The site on this Campylobacter DUF2493 domain-containing protein poses a mixed chemical problem: nonpolar side chains from a helix and a strand lie among charged groups, beside a loop rich in amides. The binder is an antibody Fv, with each chain numbered sequentially. All structures and outcomes here are computed predictions, untested by experiment.

Target: MKLLVCGGRDYKDVEHFNKEMSDIFSLYQNQIDTIVEGGASGADNMAKNYALKNKIKLIEVKADWQHFGKAAGPIRNQRMLSMLDSNDCVLAFWNGVSKGTRNMIEIARNKNIKVIIINIK

Starting design: VH: QVQLVQSGAEVKKPGASVKVSCKASGYTFTKYYIHWVRQAPGQGLEWMGRIDPKLGEAKYAPRLQDRVTMTRDTSTSTVYMELSSLRSEDTAVYYCARFDQPSLDYWGQGTTVTVSS VL: DVVMTQSPLSLPVTLGQPASISCKSSQSDKGYIDNTFFNWFQQRPGQSPRRLIYWVSDRASGVPDRFSGSGSGTDFTLKISRVEAEDVGVYYCMQASPTRLTFGQGTRLEIK

Here is the predicted structure of the unmutated complex.
Amino acid sequence: MKLLVCGGRDYKDVEHFNKEMSDIFSLYQNQIDTIVEGGASGADNMAKNYALKNKIKLIEVKADWQHFGKAAGPIRNQRMLSMLDSNDCVLAFWNGVSKGTRNMIEIARNKNIKVIIINIK
Amino acid sequence: QVQLVQSGAEVKKPGASVKVSCKASGYTFTKYYIHWVRQAPGQGLEWMGRIDPKLGEAKYAPRLQDRVTMTRDTSTSTVYMELSSLRSEDTAVYYCARFDQPSLDYWGQGTTVTVSS
Amino acid sequence: DVVMTQSPLSLPVTLGQPASISCKSSQSDKGYIDNTFFNWFQQRPGQSPRRLIYWVSDRASGVPDRFSGSGSGTDFTLKISRVEAEDVGVYYCMQASPTRLTFGQGTRLEIK
């Protein structure tokens, strides 16, 4: 099972992130074998560090801002989505207003991928 | 085909212990937690605890944690639940169930434990 | 701790009519925006429980489409669009959390 982690670039609370990840792993147990993240700061970077520390397979998909400009985020999110199937899940650390995180949530739901939203401020 | 097969019915006296087995087949045993749920006659479902079959680590319902022990044997793909210091209120059907996608997707057939003097 | 409260506890239904079972969780914390780890189980007389609904509204394999789940926050509902004789039994809601599973008291569905 792949867990796609996304969230705001300004989200910096590592303690809260690690607690929420621990709770998700206790619910999904030994079934999560891969973390997917988008190469941004904030939640993406914390997901990367979590995967490395816990020896979980990591797939990092970076946005190409230089080539695609403003469209790079949504294009990267669609590329991450293409790696997921109905057995996979999106974990979003979302403040309710971030557009990049909203885009990831929306395209995942449109593909019937399970989405868990953690409220951050 | 996923299957959980439990040991047979038991009759015990108060103060004894009981150990119920649950043998898993049809899937990777270490990938999914096994939960134990009991049901007293005419009553609802009561969660007892769960075991991680990979690490052997268990968590128990607080009301039972002093009397319950859960173990596993990976070579036989079997989990065990042992309840000690039995009382008449421990008379119940005991179920094992596999935990998947925050749910219990497959259940054992149940093991009736009767505690009587 | 979390308490799951079902209503009604007894549900006599005329064959072919709809049925609805409510379940309320006592926990409304902000740890999760939507409580999505919500389940419904059916226990027919003399049988083990079986999963009907998971993830609030997802129907388990082999469950007829007359069963549906819905809800959000702390309030959840199981609906049967047309009750059949084979639907007799006890229905349980359950919430999964990182530390425990919590079941409702059960709702006994009977044909009147």
């Amino acid at each position: 099972m792949k867990l796609l982690v996304c969230g705001g670039r300004d989200y910096k609370d590592v303690e809260h992130f690690n607690k929420e990840m621990s709770d998700i792993f206790s619910l999904y147990q030994n079934q999560i074998d891969t973390i997917v993240e988008g190469g941004a700061s904030g939640a993406d970077n914390m997901a990367k560090n979590y995967a490395l520390k816990n020896k979980i397979k990591l797939i990092e998909v970076k946005a190409d801002w230089q080539h695609f400009g403003k469209a790079a985020g949504p294009i990267r999110n669609q590329r991450m989505l293409s790696m997921l199937d109905s057995n996979d899940c999106v974990l979003a650390f979302w403040n309710g207003v971030s557009k990049g995180t909203r885009n990831m949530i929306e395209i995942a739901r449109n593909k019937n991928i399970k989405v868990i939203i953690i409220n951050i401020k | 085909q996923v299957q959980l097969v439990q040991s047979g019915a038991e009759v015990k006296k108060p103060g004894a212990s009981v150990k119920v087995s649950c043998k898993a087949s049809g899937y990777t045993f270490t990938k999914y937690y096994i939960h134990w749920v009991r049901q007293a006659p005419g009553q609802g479902l009561e969660w007892m605890g769960r075991i991680d079959p990979k690490l052997g680590e268990a968590k128990y319902a607080p009301r039972l944690q002093d009397r319950v022990t859960m173990t596993r044997d990976t070579s036989t793909s079997t989990v065990y639940m042992e309840l000690s210091s039995l009382r008449s209120e421990d008379t119940a059907v005991y179920y094992c169930a596999r935990f998947d996608q925050p749910s219990l997707d497959y259940w054992g057939q149940g093991t009736t434990v009767t505690v009587s003097s | 701790d979390v308490v799951m409260t079902q209503s009604p506890l007894s549900l006599p239904v005329t064959l072919g009519q709809p049925a609805s079972i409510s379940c309320k969780s006592s926990q409304s914390d902000k740890g999760y925006i939507d409580n999505t780890f919500f389940n419904w189980f059916q226990q027919r007389p003399g049988q083990s429980p079986r999963r009907l609904i998971y993830w609030v509204s997802d129907r388990a394999s082999g469950v007829p489409d007359r069963f549906s789940g819905s809800g959000s926050g702390t309030d959840f509902t199981l609906k049967i669009s047309r009750v059949e004789a084979e639907d007799v039994g006890v229905y349980y809601c359950m919430q999964a959390s990182p530390t425990r599973l919590t079941f409702g008291q059960g709702t006994r569905l009977e044909i009147k």

The starting design is the first incumbent. Its heavy chain meets the target's Gln29–Gln31 loop, its light chain follows target Lys114–Ile118, and both touch target Leu27.

The first candidate is heavy Asp52→Gln + heavy Asp100→Tyr + light Lys30→Thr. The aspartates hydrogen-bond to target Asn30 and Gln31 respectively, while the lysine grazes target Asn119. The variant is predicted to bind about equally well. Both bonds go, but the tyrosine rests against target Gln31 and bonds to target Asn87, perhaps compensating. The incumbent stays.

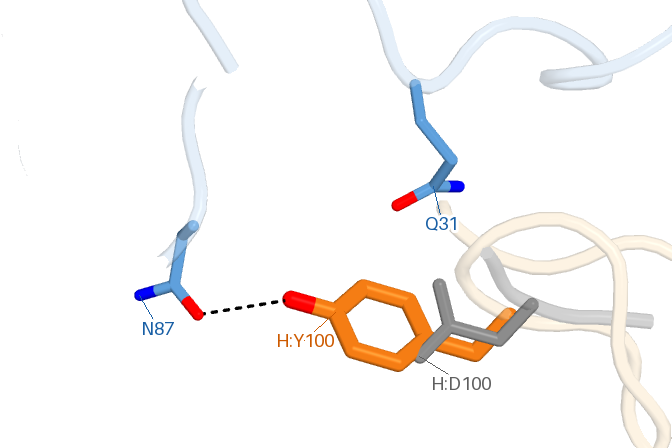
Heavy Asp100→Tyr near target Gln31 and Asn87, with the old side chain gray, the new orange and target residues blue. In every panel, a dashed line is a polar contact in that particular model; some don't hold up in repeat predictions, and the text doesn't count them.

Next is light Gly31→Ala + Ile33→Thr + Pro98→Met. The glycine brushes target Ile118, the isoleucine pairs backbones with target Ile117, and the proline lies against target Asp23 and Leu27. For this set, predicted binding is far lower. No reliable placement emerges, so contacts cannot explain the loss.

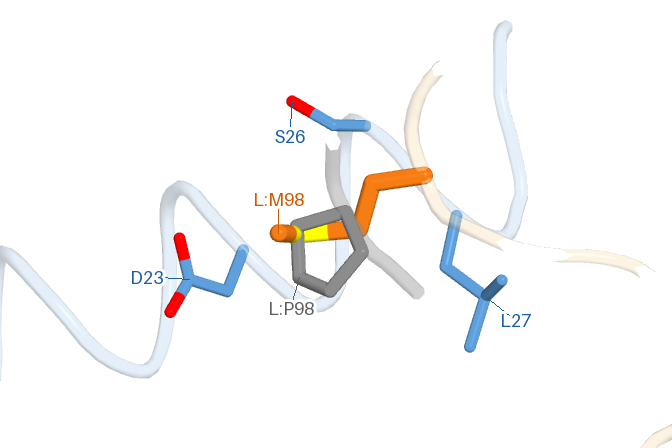
Light Pro98→Met with target Asp23, Ser26 and Leu27.

Heavy Tyr32→Arg replaces a CDR-H1 ring resting on target Gln31. With it in place, the binder is predicted to outperform the incumbent, and the change is kept. Arginine retains that contact, while heavy His35 gains a hydrogen bond to target Gln29 and heavy Phe99 reaches target Tyr28. The benefit may come from these neighbors resettling.

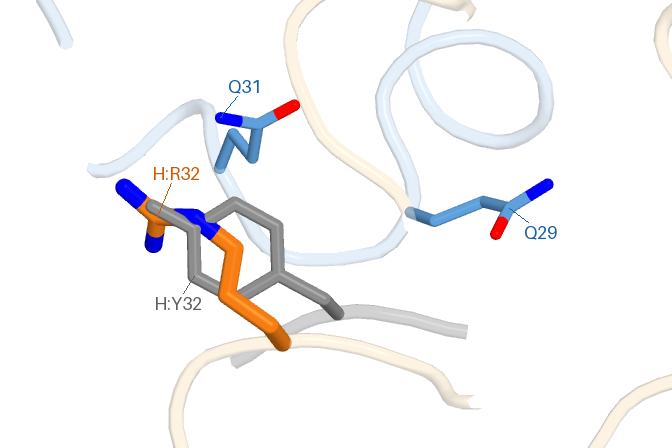
Heavy Tyr32→Arg with target Gln29 and Gln31.

Heavy Phe99→Asp alters the CDR-H3 ring covering target Leu27, Tyr28 and Gln29. The variant is expected to bind far worse. Aspartate only skims target Leu27 and Gln31, probably because a short carboxylate cannot replace a broad nonpolar face.

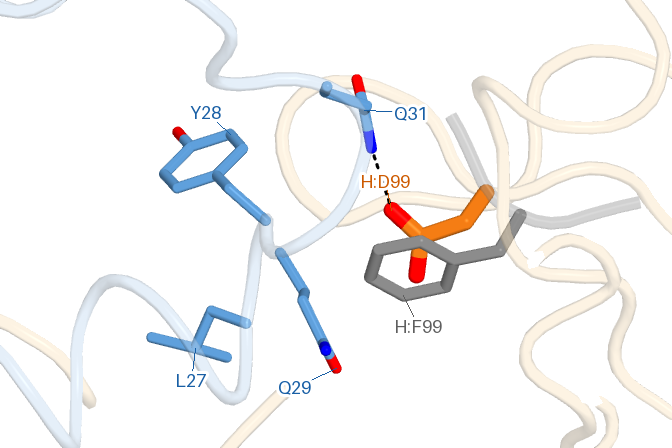
Heavy Phe99→Asp with target Leu27, Tyr28, Gln29 and Gln31.

In heavy Pro102→Gln + light Tyr32→Asp + light Trp55→Tyr, the outgoing proline touches target Leu27 and Tyr28. The outgoing tyrosine meets target Glu20, Ile24, Ile116 and Ile118, and the tryptophan target Lys114 and Ile116. For this candidate, computed binding is much lower. Glutamine keeps the proline's partners, but both light positions lose their isoleucine packing, a plausible cost despite the aspartate's backbone bond to target Ile117.

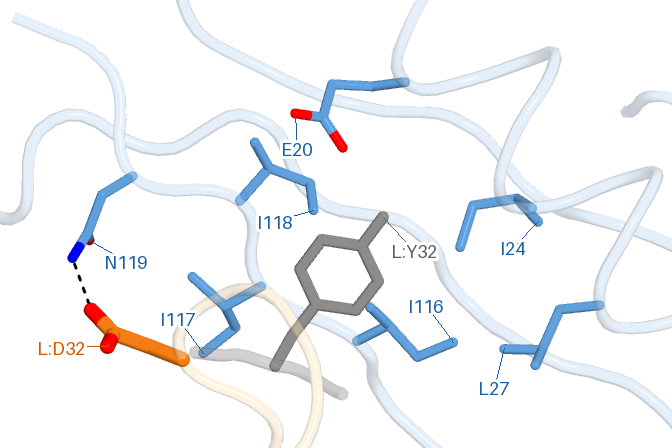
Light Tyr32→Asp with target residues including Glu20, Ile24, Ile116 and Ile118.

Heavy Arg32→Tyr + light Lys30→Asp + light Gly31→Arg follows. The existing arginine touches target Gln31, the lysine forms salt bridges with target Glu20 and Asp23, and the glycine has no lasting partner. With these in place, the binder roughly matches the incumbent in the model and is set aside. The pose shifts and light Arg31 takes over the bridge to target Asp23, suggesting that one cation substitutes for another.

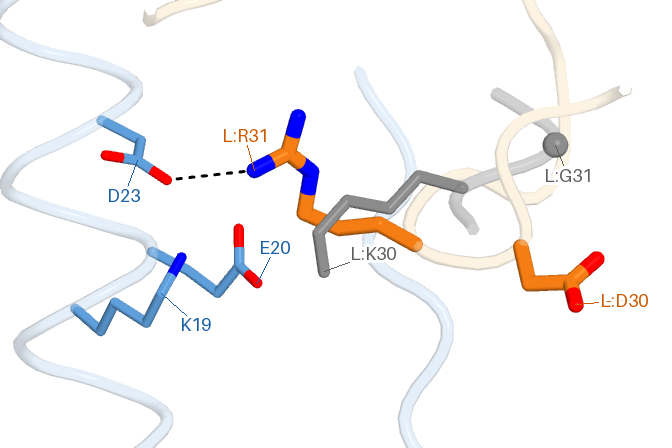
Light Gly31→Arg + Lys30→Asp with target Lys19, Glu20 and Asp23, the old binder overlaid on the new pose.

Heavy Asp100→Asn neutralizes a CDR-H3 hydrogen-bond partner of target Gln31. The variant is predicted to bind worse. That bond survives, although light Lys30 loses its bridge to target Glu20. The local contacts do not explain the decline.

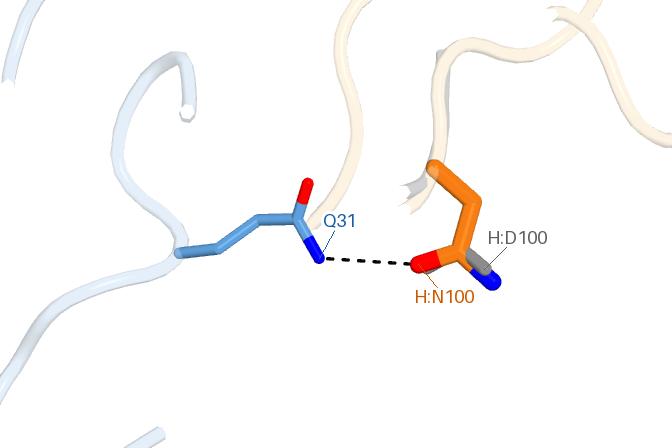
Heavy Asp100→Asn with target Gln31.

Heavy Glu57→Thr changes a CDR-H2 residue with no persistent hold on the target. For this change, modelled binding is lower. Threonine also stays clear, and light Tyr32 loses its bond to target Glu20, so any effect seems indirect.

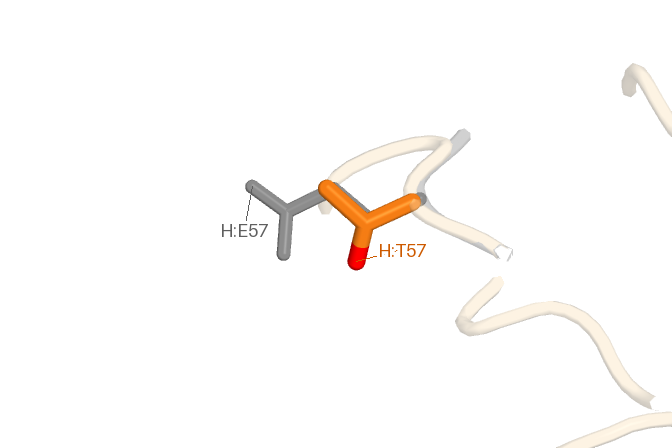
Heavy Glu57→Thr, with no target residue near enough to draw.

Heavy Arg32→Gly removes the side chain lying against target Gln31. With glycine in place, the binder is expected to underperform the incumbent. Only glancing contacts with target Gln29 and Asn30 remain at this position, which apparently benefits from a side chain long enough to reach target Gln31.

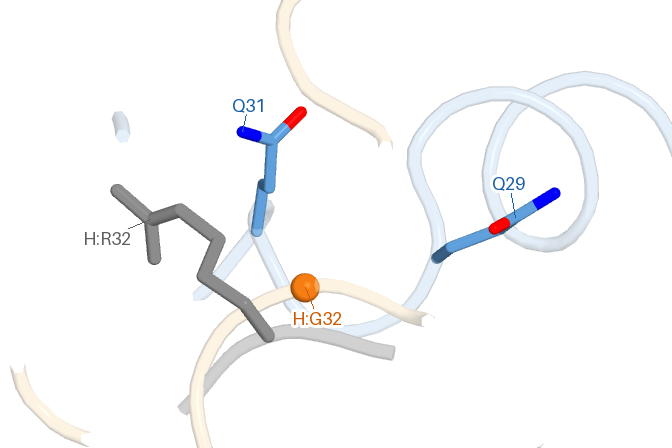
Heavy Arg32→Gly with target Gln29 and Gln31.

Light Thr36→Asp alters a CDR-L1 residue that brushes target Ile116. The variant is predicted to bind far worse. Aspartate finds no stable partner. Although light Asp34 gains a bridge to target Arg109, heavy Phe99 leaves target Leu27 and light Tyr32 loses its bond to target Glu20. Charge beside the nonpolar patch may unsettle the wider interface.

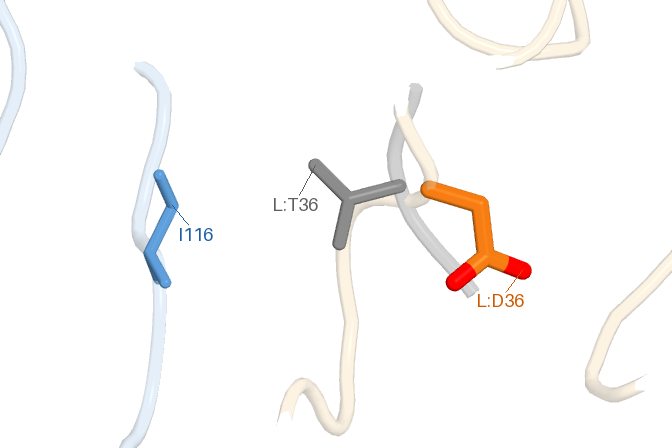
Light Thr36→Asp with target Ile116.

Heavy Tyr33→Ile replaces a CDR-H1 ring spanning target Gln29 and Asn30. For this change, computed binding is lower. Isoleucine keeps only target Gln29, suggesting that a smaller, branched side chain covers the amide loop less well.

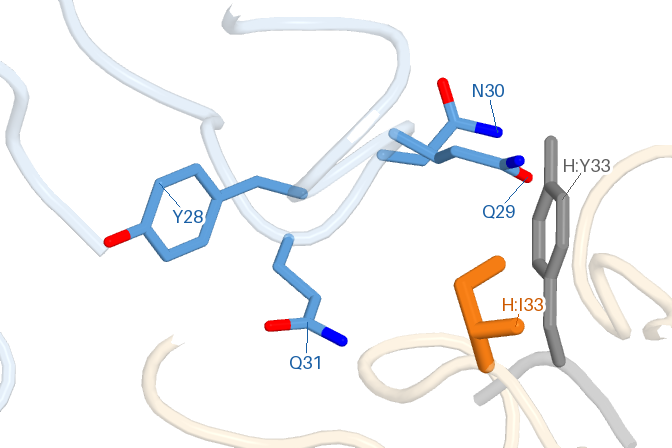
Heavy Tyr33→Ile with target Tyr28, Gln29, Asn30 and Gln31.

In heavy Arg50→Met + heavy Pro102→Leu + light Ser97→Asn, the proline sits against target Leu27 and Tyr28, while the arginine and serine graze target Gln29 and Leu27 respectively. With all three in place, the binder is predicted to roughly match the incumbent, which stays. Each replacement keeps the same partners, and leucine plausibly supplies nonpolar surface much as proline does.

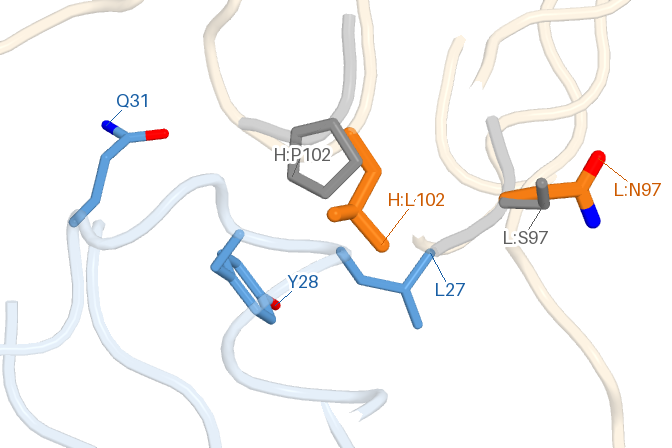
Heavy Pro102→Leu + light Ser97→Asn with target Leu27, Tyr28 and Gln31.

Next comes heavy Arg32→Leu + heavy Tyr33→Asn + light Pro98→Phe. The arginine meets target Gln31, the tyrosine target Gln29 and Asn30, and the proline target Asp23 and Leu27. The variant is expected to bind much worse. Leucine holds its contact, but asparagine loses target Asn30, phenylalanine loses target Leu27, and heavy Phe99 parts from target Tyr28 and Gln29. The cost may be shared among the changes.

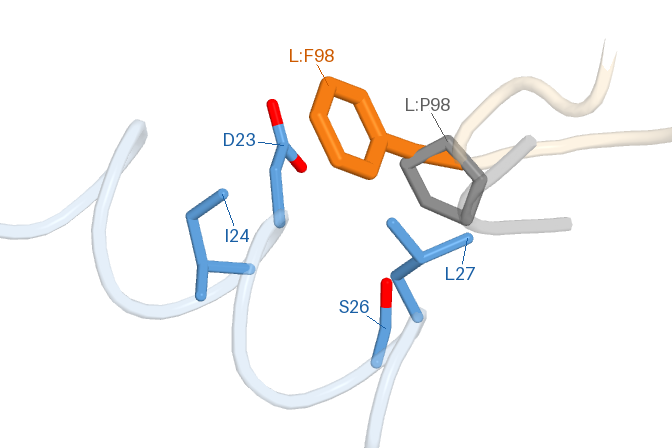
Light Pro98→Phe with target Asp23, Ile24, Ser26 and Leu27.

Heavy Pro102→Glu changes the CDR-H3 contact with target Leu27 and Tyr28. For this candidate, predicted binding is far lower. Glutamate hydrogen-bonds to target Tyr28 and forms a salt bridge with target Lys114, but leaves target Leu27 as the pose shifts. The polar gains apparently cannot repay the disrupted packing.

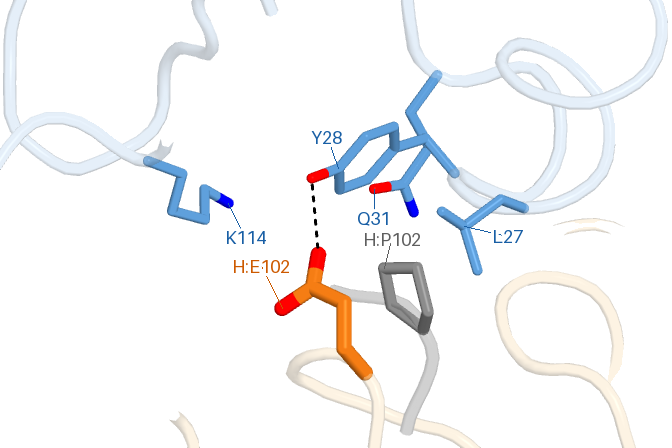
Heavy Pro102→Glu with target Leu27, Tyr28, Gln31 and Lys114.

In heavy Arg32→Tyr + light Gly31→Arg + light Thr36→Pro, the outgoing arginine touches target Gln31, the glycine lacks a regular partner, and the threonine skims target Ile116. With these in place, the binder is predicted to outperform the incumbent and replaces it. Tyrosine keeps target Gln31, and proline makes no lasting contact. Light Arg31 bridges to target Asp23 and pairs backbones with target Asn119, despite the nearby positive charge of target Lys19. The earlier tied candidate shares the first two changes, so keeping light Lys30 or stiffening CDR-L1 with proline may matter, though neither is isolated.

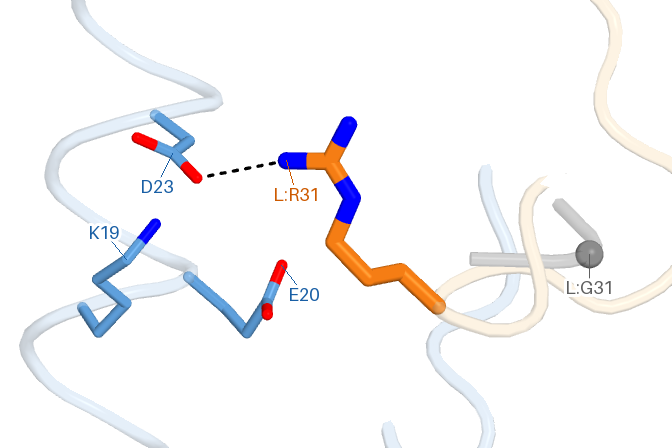
Light Gly31→Arg with target Lys19, Glu20 and Asp23, the old binder overlaid on the new pose.

Heavy Asp100→Ser shortens a residue still hydrogen-bonded to target Gln31. The variant is predicted to bind about equally well and is not adopted. Serine hardly reaches that glutamine, so the bond appears dispensable in this background.

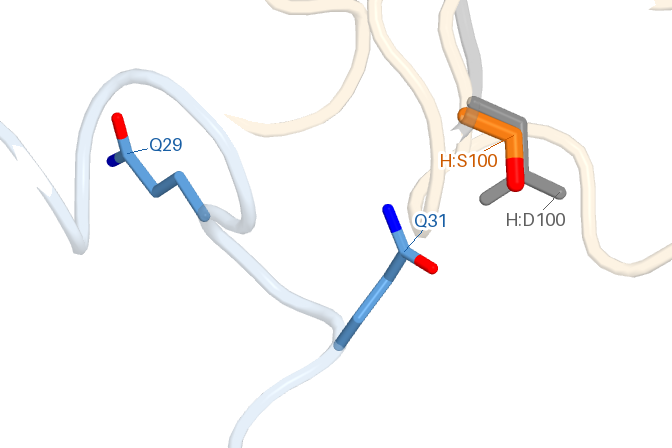
Heavy Asp100→Ser with target Gln29 and Gln31.

In heavy Lys31→Asp + heavy Phe99→Ser + light Pro98→Gly, the lysine grazes the target's amide loop, the phenylalanine covers target Leu27 and Gln29, and the proline meets target Asp23 and Leu27. For this set, modelled binding is lower. Aspartate remains peripheral, while serine and glycine keep only faint contacts. Lost packing around target Leu27 is a likely contributor.

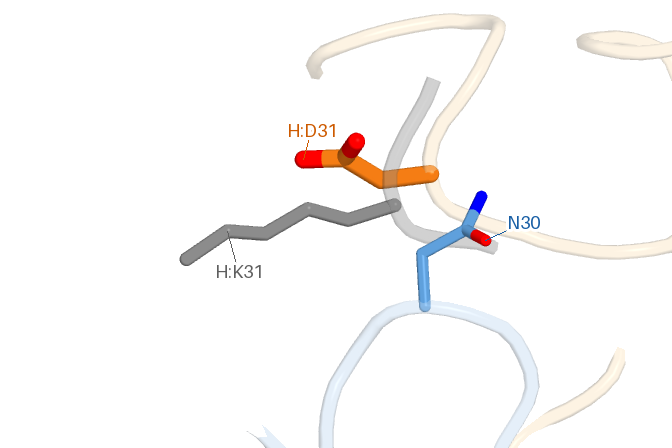
Heavy Lys31→Asp with target Asn30.

The best design overall is the start with light Gly31→Arg + Thr36→Pro, heavy position 32 having returned to tyrosine. It is predicted to bind far better than the start, with a confidently modelled interface.

Final design: VH: QVQLVQSGAEVKKPGASVKVSCKASGYTFTKYYIHWVRQAPGQGLEWMGRIDPKLGEAKYAPRLQDRVTMTRDTSTSTVYMELSSLRSEDTAVYYCARFDQPSLDYWGQGTTVTVSS VL: DVVMTQSPLSLPVTLGQPASISCKSSQSDKRYIDNPFFNWFQQRPGQSPRRLIYWVSDRASGVPDRFSGSGSGTDFTLKISRVEAEDVGVYYCMQASPTRLTFGQGTRLEIK

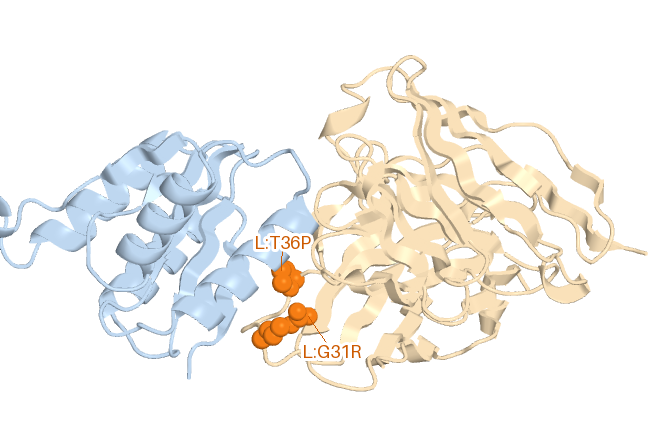
The final complex, with the target pale blue, the binder pale orange and side chains that differ from the start as orange spheres.

The predictions favor nonpolar cover around target Leu27 and Tyr28: an aromatic ring at heavy 99, proline or possibly leucine at heavy 102, and proline at light 98. Along target Lys114–Asn119, the favored design keeps aromatic light Tyr32, Phe37 and Trp55, with backbone bonds from light Arg31 and Ile33. The target's amide loop is best served by tyrosine at heavy 33 and a large side chain, arginine or tyrosine, at heavy 32.

Charges sit around this core, with light Arg31, Asp34 and Asp58 pairing with target Asp23, Arg109 and Lys114 respectively. Heavy 100 tolerates serine in the final background, though asparagine fares worse in an earlier one. The predictions argue against acids at heavy 99, heavy 102 or light 36, against stripping bulk from heavy 32 and 33, and against trading contact with target Leu27 for a new salt bridge.